Q: How does a minibinder grip a site made of helices, a strand and loops, where greasy side chains lie among charged ones and backbone groups need hydrogen-bond partners? That is the problem posed by this target, a bacterial DUF5615 domain-containing protein.

Target sequence: MKFWIDAQLPPLLAEWLFAQFNVEAFSLRALGLHDAADAVIFQAAQQQGVVLISKDSDFVELLSRYGPPPQLIWVTCGNVTNRQLQTVFDKTFAESLELLSAGQAMVEIG

Starting binder: DEEYIKVLKLFFKMVELVEKMGYEYMGKEPDPENPEFIRYTFISKKDGRELYIKLRKKDSSGKPQLIVRLPV

This is the structural model for those sequences.
């Protein structure tokens, strides 16, 4: 299971998720997609079958319209510090993985 | 109809999974944030945090959809 992290989230979240949960994660910046339109990002994520992690409700609409793949973790917990965000993921990411692995398309964290 | 049946099967699978995670079903209502969805509320037996499963059958322009919202 591979994760792509939207540019609105901290760029080091990818390394932190690998360190904490042993998952393969890449920022959109590292992929050269950080300036791409949401539809372009969604199409690329679909082709690779990845899980998007994003605050952007545009990906919720795209997933509603086109269905999975990709899968989505939608972060709605507002403006939080990087430390607070890590705490949120410490509490929720293992459960998110179980739901996504069981076939759920969209998990909201907020 | 086939899309909705697939989503319903997934819904019951998600209910089973969240109950195994230690959540207990408490009730359903129209989602106050988006009334196209029915919001099923689950409460953690450990700490009382609320988990929601949100299900949309079909709106005038959309497909069925299932969202699981984890507590923070």
């Amino acid at each position: 299971m591979k994760f792509w992290i939207d540019a609105q989230l901290p760029p080091l979240l990818a390394e932190w998720l690998f360190a904490q949960f042993n998952v393969e994660a890449f920022s959109l910046r590292a992929l050269g997609l950080h300036d791409a339109a949401d539809a372009v990002i969604f199409q690329a994520a679909q082709q690779q079958g990845v899980v998007l992690i994003s605050k952007d409700s545009d990906f919720v609409e795209l997933l509603s319209r086109y269905g999975p793949p990709p899968q989505l973790i939608w972060v709605t917990c507002g403006n939080v510090t990087n430390r607070q965000l890590q705490t949120v993921f410490d509490k929720t990411f293992a459960e998110s993985l179980e739901l996504l692995s069981a076939g759920q398309a969209m998990v909201e964290i907020g | 109809d086939e899309e909705y049946i697939k989503v319903l099967k997934l819904f019951f699978k998600m209910v089973e999974l969240v109950e195994k995670m230690g959540y207990e079903y408490m009730g359903k209502e129209p989602d106050p944030e988006n009334p196209e969805f029915i919001r099923y509320t689950f409460i953690s037996k450990k700490d009382g945090r609320e988990l929601y499963i949100k299900l949309r059958k079909k709106d005038s322009s959309g497909k069925p959809q299932l969202i699981v919202r984890l507590p923070v």

A: The binder has to repay the cost of displacing water from each of those groups. All structures and binding outcomes here are computed, not measured. Each step is compared with the reference, the best design so far. Target residues are labelled as such; all others are the binder's.

Q: Arg49 grazes target Lys91. Val68, in the binder's fourth strand, rests on target Leu99 and Gln104 and pairs backbones with target Met106 and Glu108. Would you expect p.Arg49Glu with p.Val68Asp to destabilise the complex?

A: Yes, it is likely much less stable. The binder sits differently, and neither new residue keeps a steady contact. Burying a carboxylate beside a leucine is probably costly. The start remains the reference.

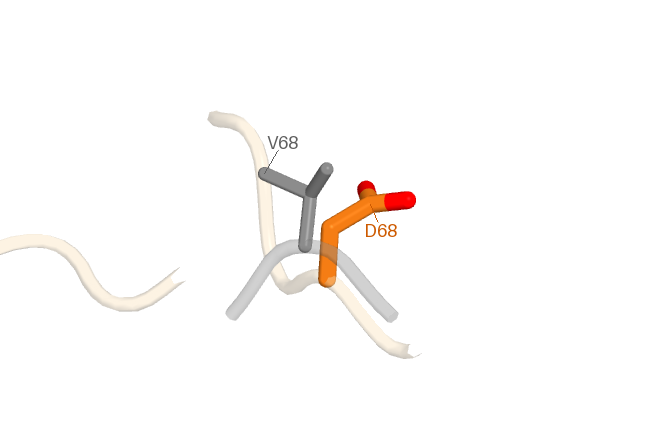
The p.Val68Asp site, old binder overlaid on the new pose, with the old side chain gray, the new orange, and no target residue (otherwise blue) near enough to draw. In every panel, a dashed line is a polar contact in that particular model; only those that persist from model to model count as bonds in the text.

Q: Loop residue Lys63 brushes target Ser64 and Arg65. Does p.Lys63Tyr, with p.Val68Arg at that same valine, weaken or strengthen binding?

A: It weakens predicted binding greatly. No reliable placement emerges, perhaps because arginine is too long and charged for the valine's niche.

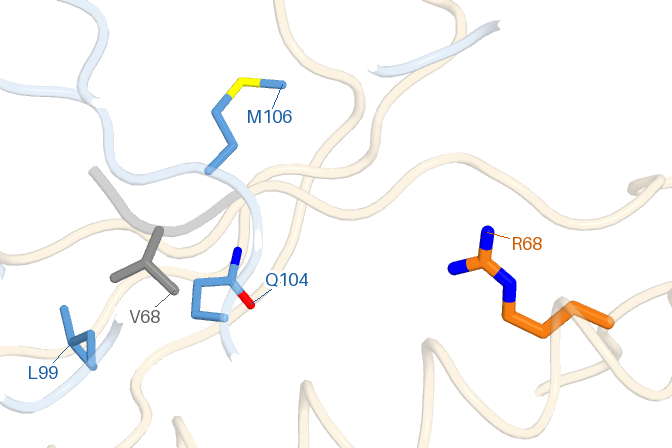
The p.Val68Arg change on the earlier pose, with target Leu99, Gln104 and Met106.

Q: Leu70 nestles among target Thr92, Glu95, Ser96, Leu99 and Val107, pairing backbones with target Glu108. Is binding enhanced by p.Leu70Lys plus p.Arg49Glu?

A: No, it is predicted to be sharply diminished, and the binder's position is uncertain. This partly nonpolar pocket probably compensates poorly for stripping water from a charge.

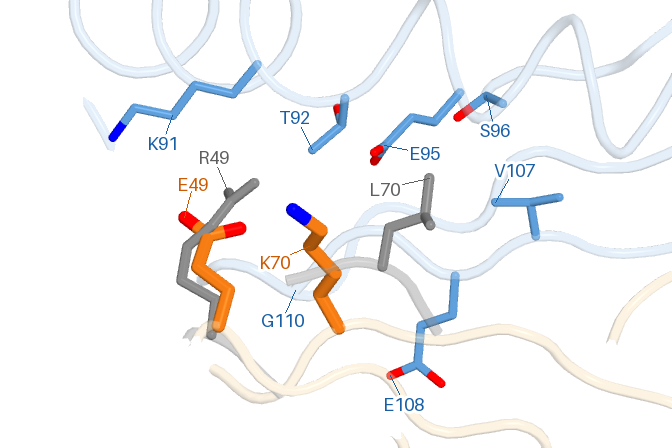
The p.Leu70Lys and p.Arg49Glu changes on the earlier pose, with target Lys91, Thr92, Glu95 and Val107.

Q: Beside Val68, Arg69 forms a salt bridge with target Glu108 and hydrogen-bonds to the backbone of target Gly110. Would p.Val68Leu with p.Arg69Leu destabilise the complex?

A: Yes, likely severely, with no trustworthy arrangement. Leucine lacks both valine's strand-favoring beta branch and arginine's charge, and either loss could matter.

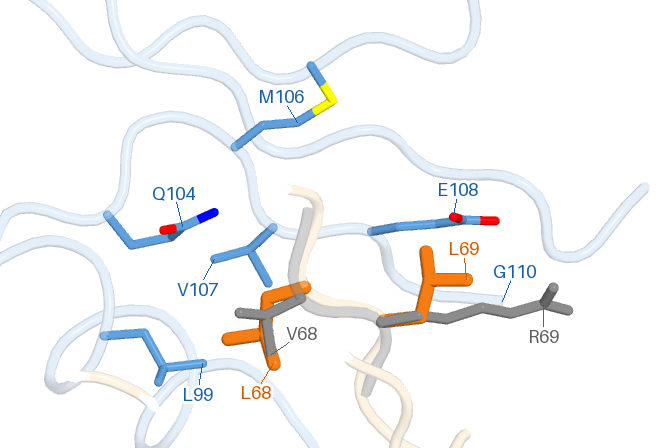
The p.Val68Leu and p.Arg69Leu changes on the earlier pose, with target Leu99, Gln104, Glu108 and Gly110.

Q: Tyr23 lies against target Glu95 and hydrogen-bonds to it. Does p.Tyr23Ala, with p.Leu70Gly in the pocket, weaken or strengthen binding?

A: It weakens modelled binding greatly, leaving the docking unresolved. Both changes strip away packing surface, and glycine may also loosen the strand.

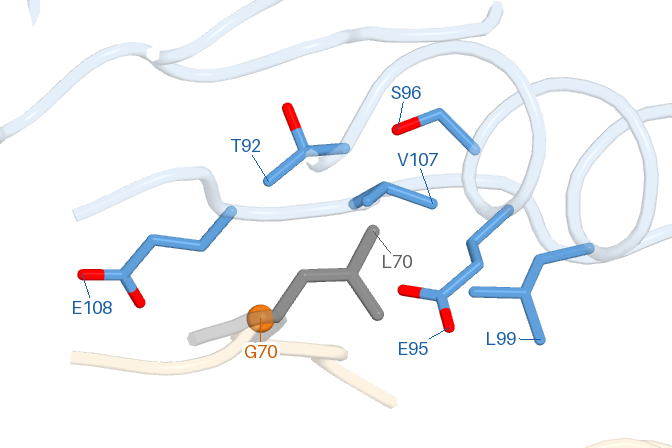
The p.Leu70Gly change on the earlier pose, with target Thr92, Glu95, Leu99 and Val107.

Q: At those same positions, is binding enhanced by p.Tyr23His with p.Leu70Arg?

A: No, expected binding is far lower, with no dependable pose. Histidine may fall short of target Glu95, while arginine brings charge and bulk to the pocket.

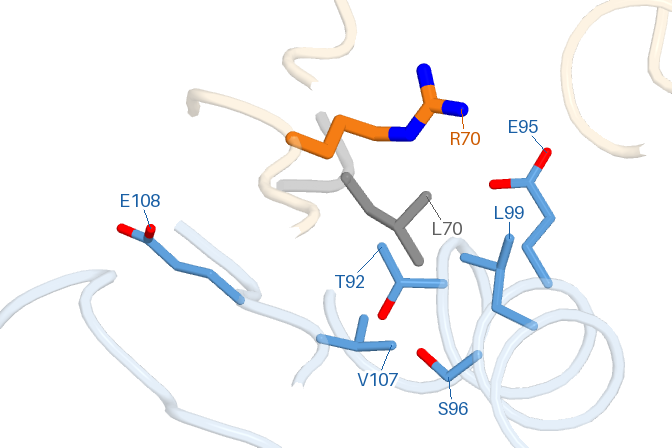
The p.Leu70Arg change on the earlier pose, with target Thr92, Glu95, Ser96 and Val107.

Q: Leu17, in the first helix, leans on target Glu98 and Leu99, and Arg56 skims target Ser64. Would you expect p.Leu17Lys with p.Arg56Tyr to destabilise the complex?

A: Yes, it is likely destabilised. Lys17 meets target Ala102 instead, and Tyr56 has no lasting partner. Losing the leucine-to-leucine contact is a plausible cause.

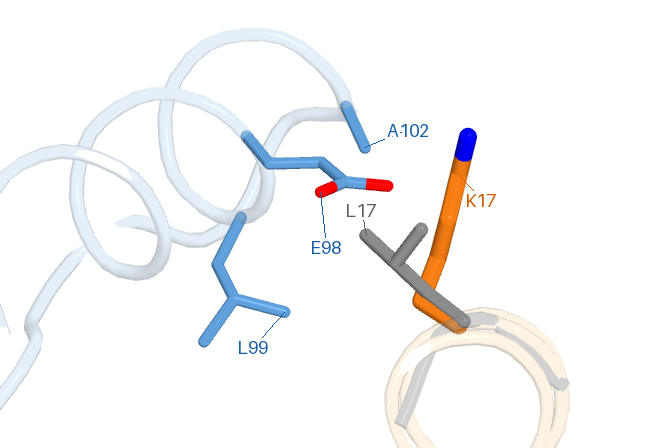
The p.Leu17Lys change, with target Glu98, Leu99 and Ala102.

Q: A helical turn from Leu17, Met14 touches target Leu99, Ala102 and Gln104. Does p.Met14Ala with p.Leu17Phe weaken or strengthen binding?

A: It weakens it greatly in the prediction. Phe17 keeps the leucine's partners, but Ala14 hardly reaches target Gln104, and Met21 loses target Glu98 and Leu99. Extra bulk at one position apparently cannot replace packing at another.

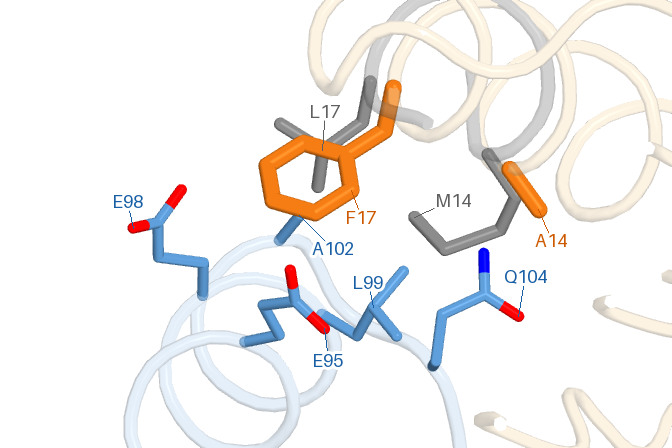
The p.Leu17Phe and p.Met14Ala changes, with target Glu98, Leu99, Ala102 and Gln104.

Q: Lys13 touches target Ala102 and hydrogen-bonds to its backbone; Leu66 meets target Gln104 through packing and a backbone hydrogen bond. Is binding enhanced by p.Lys13Tyr with p.Leu66Tyr?

A: No, computed binding is greatly diminished. Tyr66 still engages target Gln104, but Tyr13 loses the hydrogen bond, and Leu10 and Met14 shed contacts. The rings may nudge the helix away.

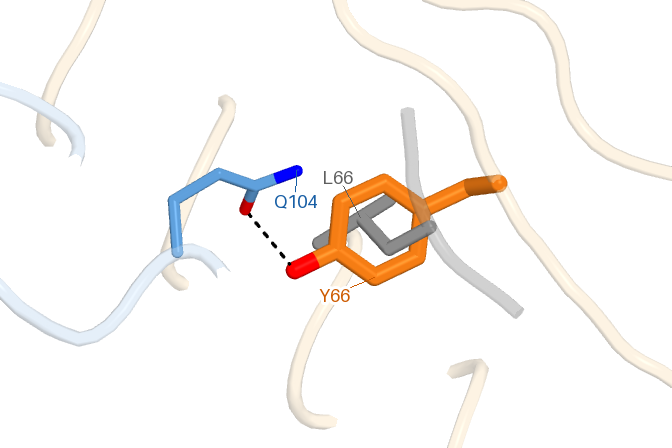
The p.Leu66Tyr change, with target Gln104.

Q: Ile67 lies on target Met106. Would p.Ile67Glu, with p.Met14Ile on the helix's contact face, destabilise the complex?

A: Yes, likely by a wide margin, and no clear pose results. Glutamate is a poor partner for methionine, and branched isoleucine may fit the helix badly.

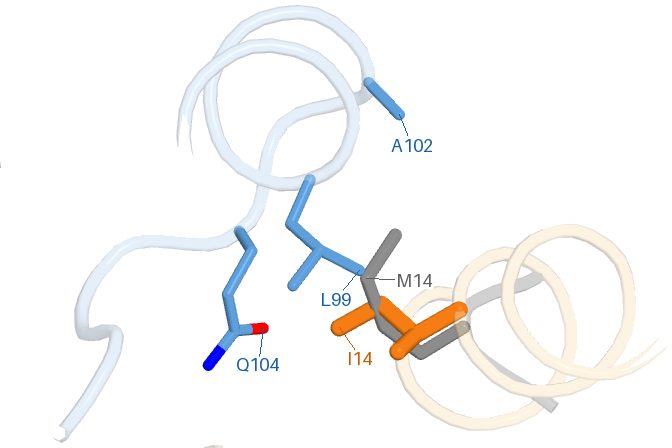
The p.Met14Ile change on the earlier pose, with target Leu99, Ala102 and Gln104.

Q: Leu10 rests on target Gly103 and Gln104, while Ser44 has no steady contact. Does p.Leu10Gln with p.Ser44Lys weaken or strengthen binding?

A: It strengthens predicted binding, and this variant becomes the reference. Gln10 hydrogen-bonds to the backbone of target Ala102, and Lys44 forms a salt bridge with target Glu95, although Met14 and Met21 lose some packing. An amide plausibly suits the free carbonyls where a target helix ends, but this step cannot separate the changes.

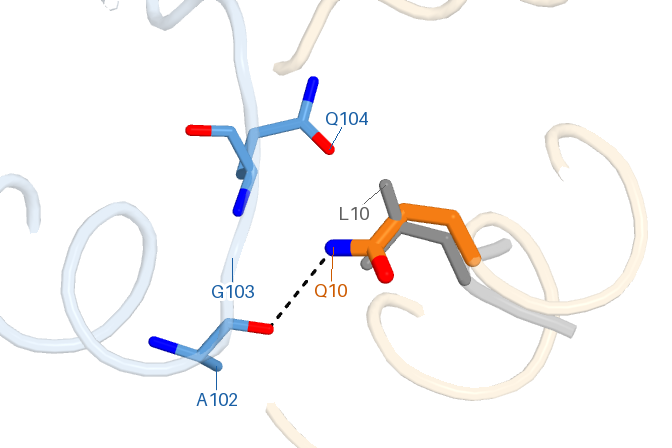
The p.Leu10Gln change, with target Ala102, Gly103 and Gln104.

Q: Is binding enhanced by p.Gln10Val with p.Leu70Gln, replacing that hydrogen-bond donor and the pocket leucine?

A: No, it is predicted to be diminished. Val10 only grazes target Gly103 and Gln104. Gln70 keeps the strand pairing and hydrogen-bonds to target Ser96 and the backbone of target Thr92, but loses target Leu99. Those bonds may partly repay burying an amide.

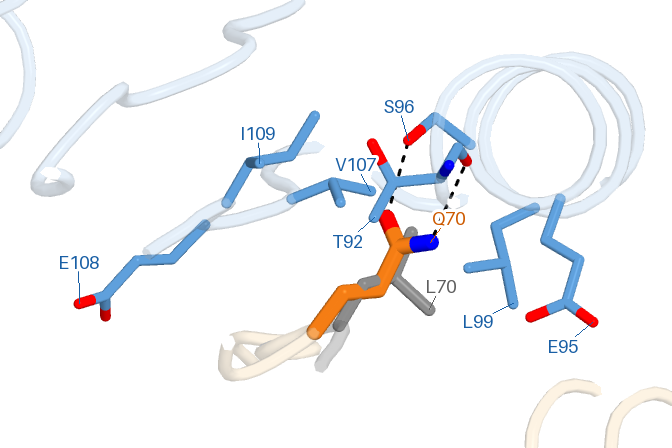
The p.Leu70Gln change, with target Thr92, Ser96, Leu99 and Val107.

Q: In this reference, Leu17 and Val68 both touch target Leu99. Would you expect p.Leu17Lys with p.Val68Phe to destabilise the complex?

A: Yes, likely severely. Lys17 gains a salt bridge with target Glu98 but leaves target Leu99, and Phe68 loses backbone pairing with target Met106. The ring probably wedges the strands apart.

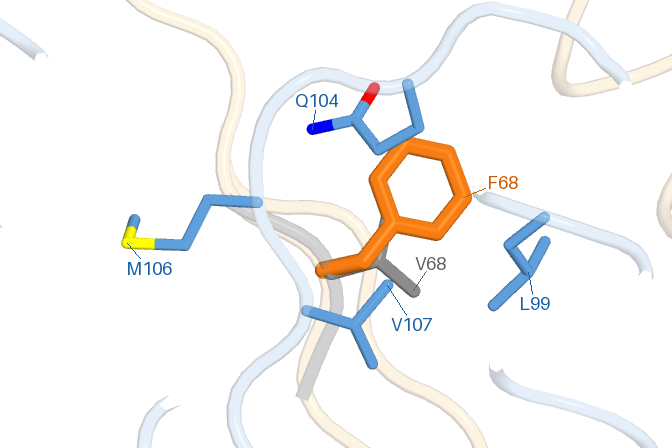
The p.Val68Phe change, with target Leu99, Gln104, Met106 and Val107.

Q: Lys54 forms a salt bridge with target Glu108. Does p.Lys54His, again with p.Val68Phe, weaken or strengthen binding?

A: It weakens modelled binding greatly. His54 loses the bridge, and Phe68 again fails to pair with target Met106. The repeated defect points toward the phenylalanine.

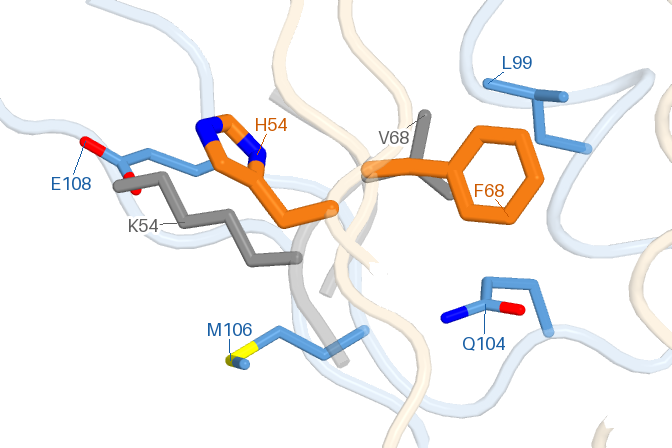
The p.Val68Phe and p.Lys54His changes, with target Leu99, Gln104, Met106 and Glu108.

Q: Pro71, just past the strand, brushes target Thr92. Is binding enhanced by p.Pro71Ser with p.Val68Lys?

A: No, expected binding falls steeply, with no reliable placement. Lysine is probably too long and polar here, and losing proline may add flexibility.

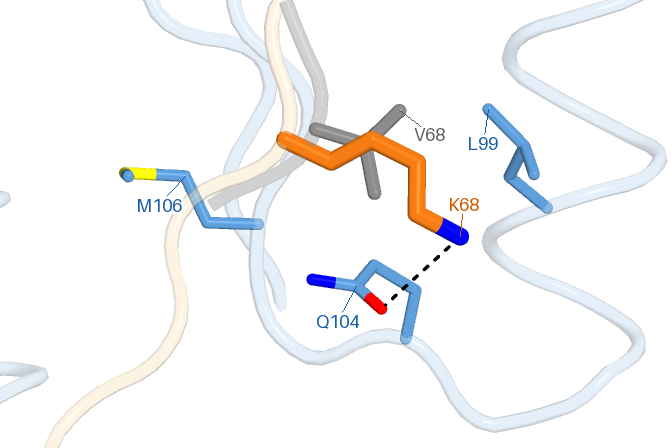
The p.Val68Lys change, with target Leu99, Gln104 and Met106.

Q: Gln65 sits against target Ser64. Would p.Gln65Ala, with p.Leu70Asn in the pocket, destabilise the complex?

A: Yes, it is likely far less stable. Ala65 loses contact. Asn70 hydrogen-bonds to target Glu95 but gives up target Ser96, Leu99 and Val107, suggesting it is too short and polar to fill the space.

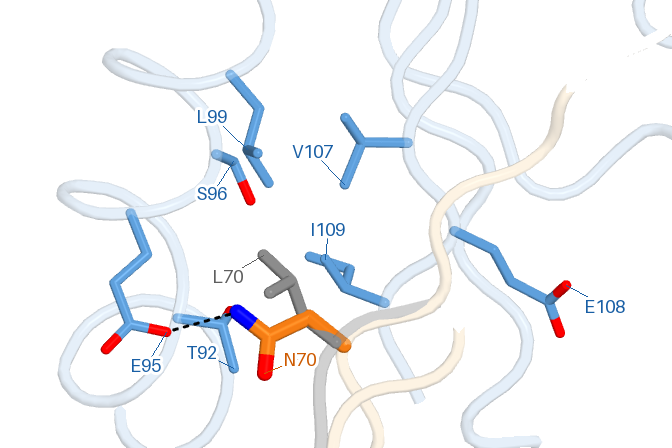
The p.Leu70Asn change, with target Thr92, Glu95, Leu99 and Val107.

Q: Arg56 now hydrogen-bonds to target Ser64, and Arg69 still bridges to target Glu108. Does p.Arg56His with p.Arg69Ile weaken or strengthen binding?

A: It weakens computed binding. His56 has no steady partner, and Ile69 merely touches target Glu108, which also loses its bridge to Lys54. Val68 no longer pairs with target Met106. Leaving that glutamate without a countercharge may contribute.

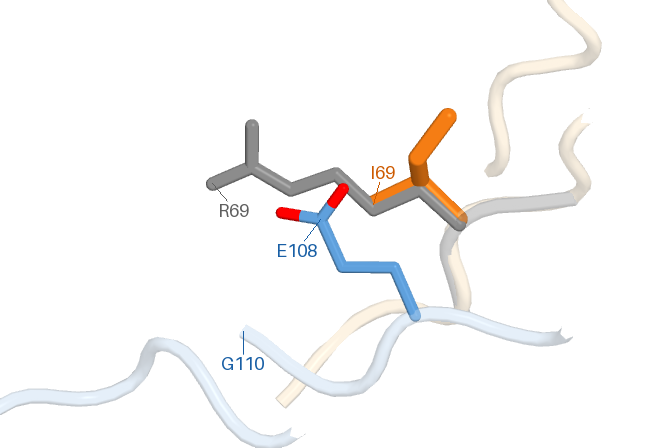
The p.Arg69Ile change, with target Glu108 and Gly110.

Q: Lys44 bridges to target Glu95, while Ile53 has no regular target contact. Is binding enhanced by p.Lys44Ser with p.Ile53Leu?

A: No, it is predicted to be essentially unaltered, so the reference keeps Lys44 and Ile53. Neither new residue holds a contact. The bridge seems dispensable, suggesting that Gln10 supplies the earlier gain, unless Leu53 masks a loss.

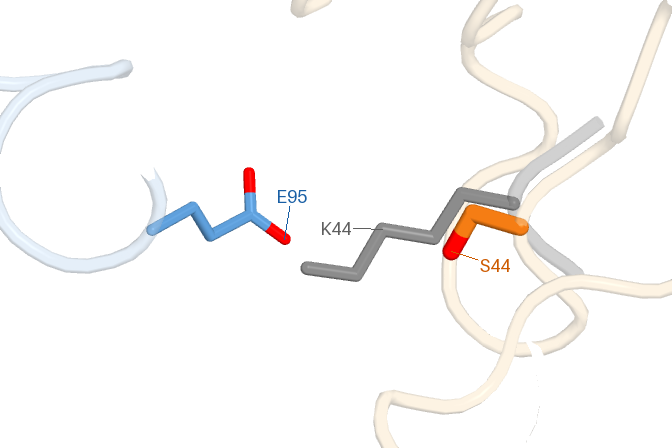
The p.Lys44Ser change, with target Glu95.

Q: With Lys54 bridging to target Glu108 and Gln65 against target Ser64, would you expect p.Lys54Asp with p.Gln65Phe to destabilise the complex?

A: No, it is likely stabilised, and this becomes the reference. Asp54 makes no steady contact, but Phe65 spreads over target Leu63, Ser64 and Met106. Arg49 gains a salt bridge with target Glu95, while Leu66 and Leu70 lose some packing. Covering a greasy patch with a ring plausibly outweighs the losses, though neither change appears alone.

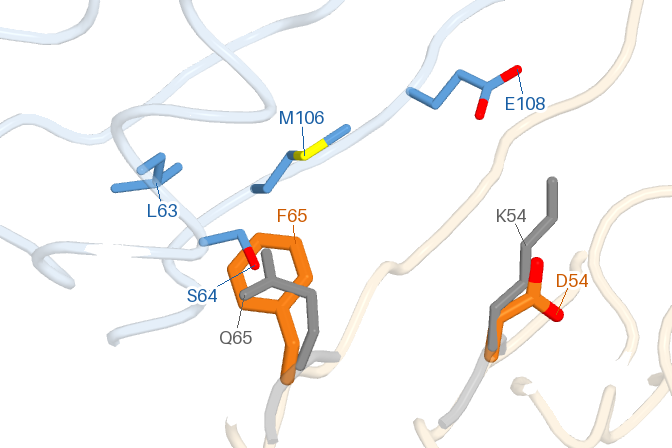
The p.Gln65Phe and p.Lys54Asp changes, with target Leu63, Ser64, Met106 and Glu108.

Q: Which design is best overall?

A: The one carrying p.Leu10Gln, p.Ser44Lys, p.Lys54Asp and p.Gln65Phe. Its predicted binding is far better than the start's, and its interface is modelled with confidence.

Final binder: DEEYIKVLKQFFKMVELVEKMGYEYMGKEPDPENPEFIRYTFIKKKDGRELYIDLRKKDSSGKPFLIVRLPV

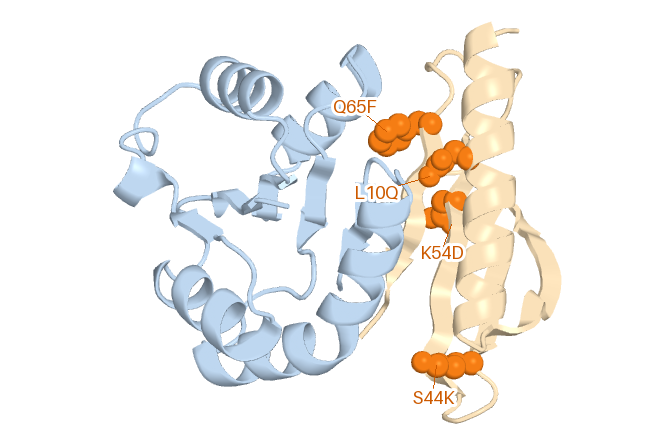
The whole final complex, target pale blue and binder pale orange, with side chains that differ from the start as orange spheres.

Q: What does this target want from a binder?

A: The predictions favor a strand that pairs with the backbone of target Met106, Glu108 and Gly110. Along it, they favor an aromatic ring at 65 and nonpolar Ile67 over target Met106, compact Val68 against target Leu99, positive Arg69 beside target Glu108, and Leu70 between target Thr92 and Val107.

On the helix, they favor nonpolar Met14, Leu17 and Met21 around target Leu99 and Ala102, with Gln10 and Lys13 donating hydrogen bonds to the latter's backbone. Tyr23 and Arg49 supply polar partners for target Glu95, while salt bridges from 44 and 54 look optional.

Because the changes come in pairs, individual blame is an inference. Still, the predictions consistently disfavor charge or extra bulk at 68, charged, polar or tiny residues at 70, and changes that thin the helix's packing.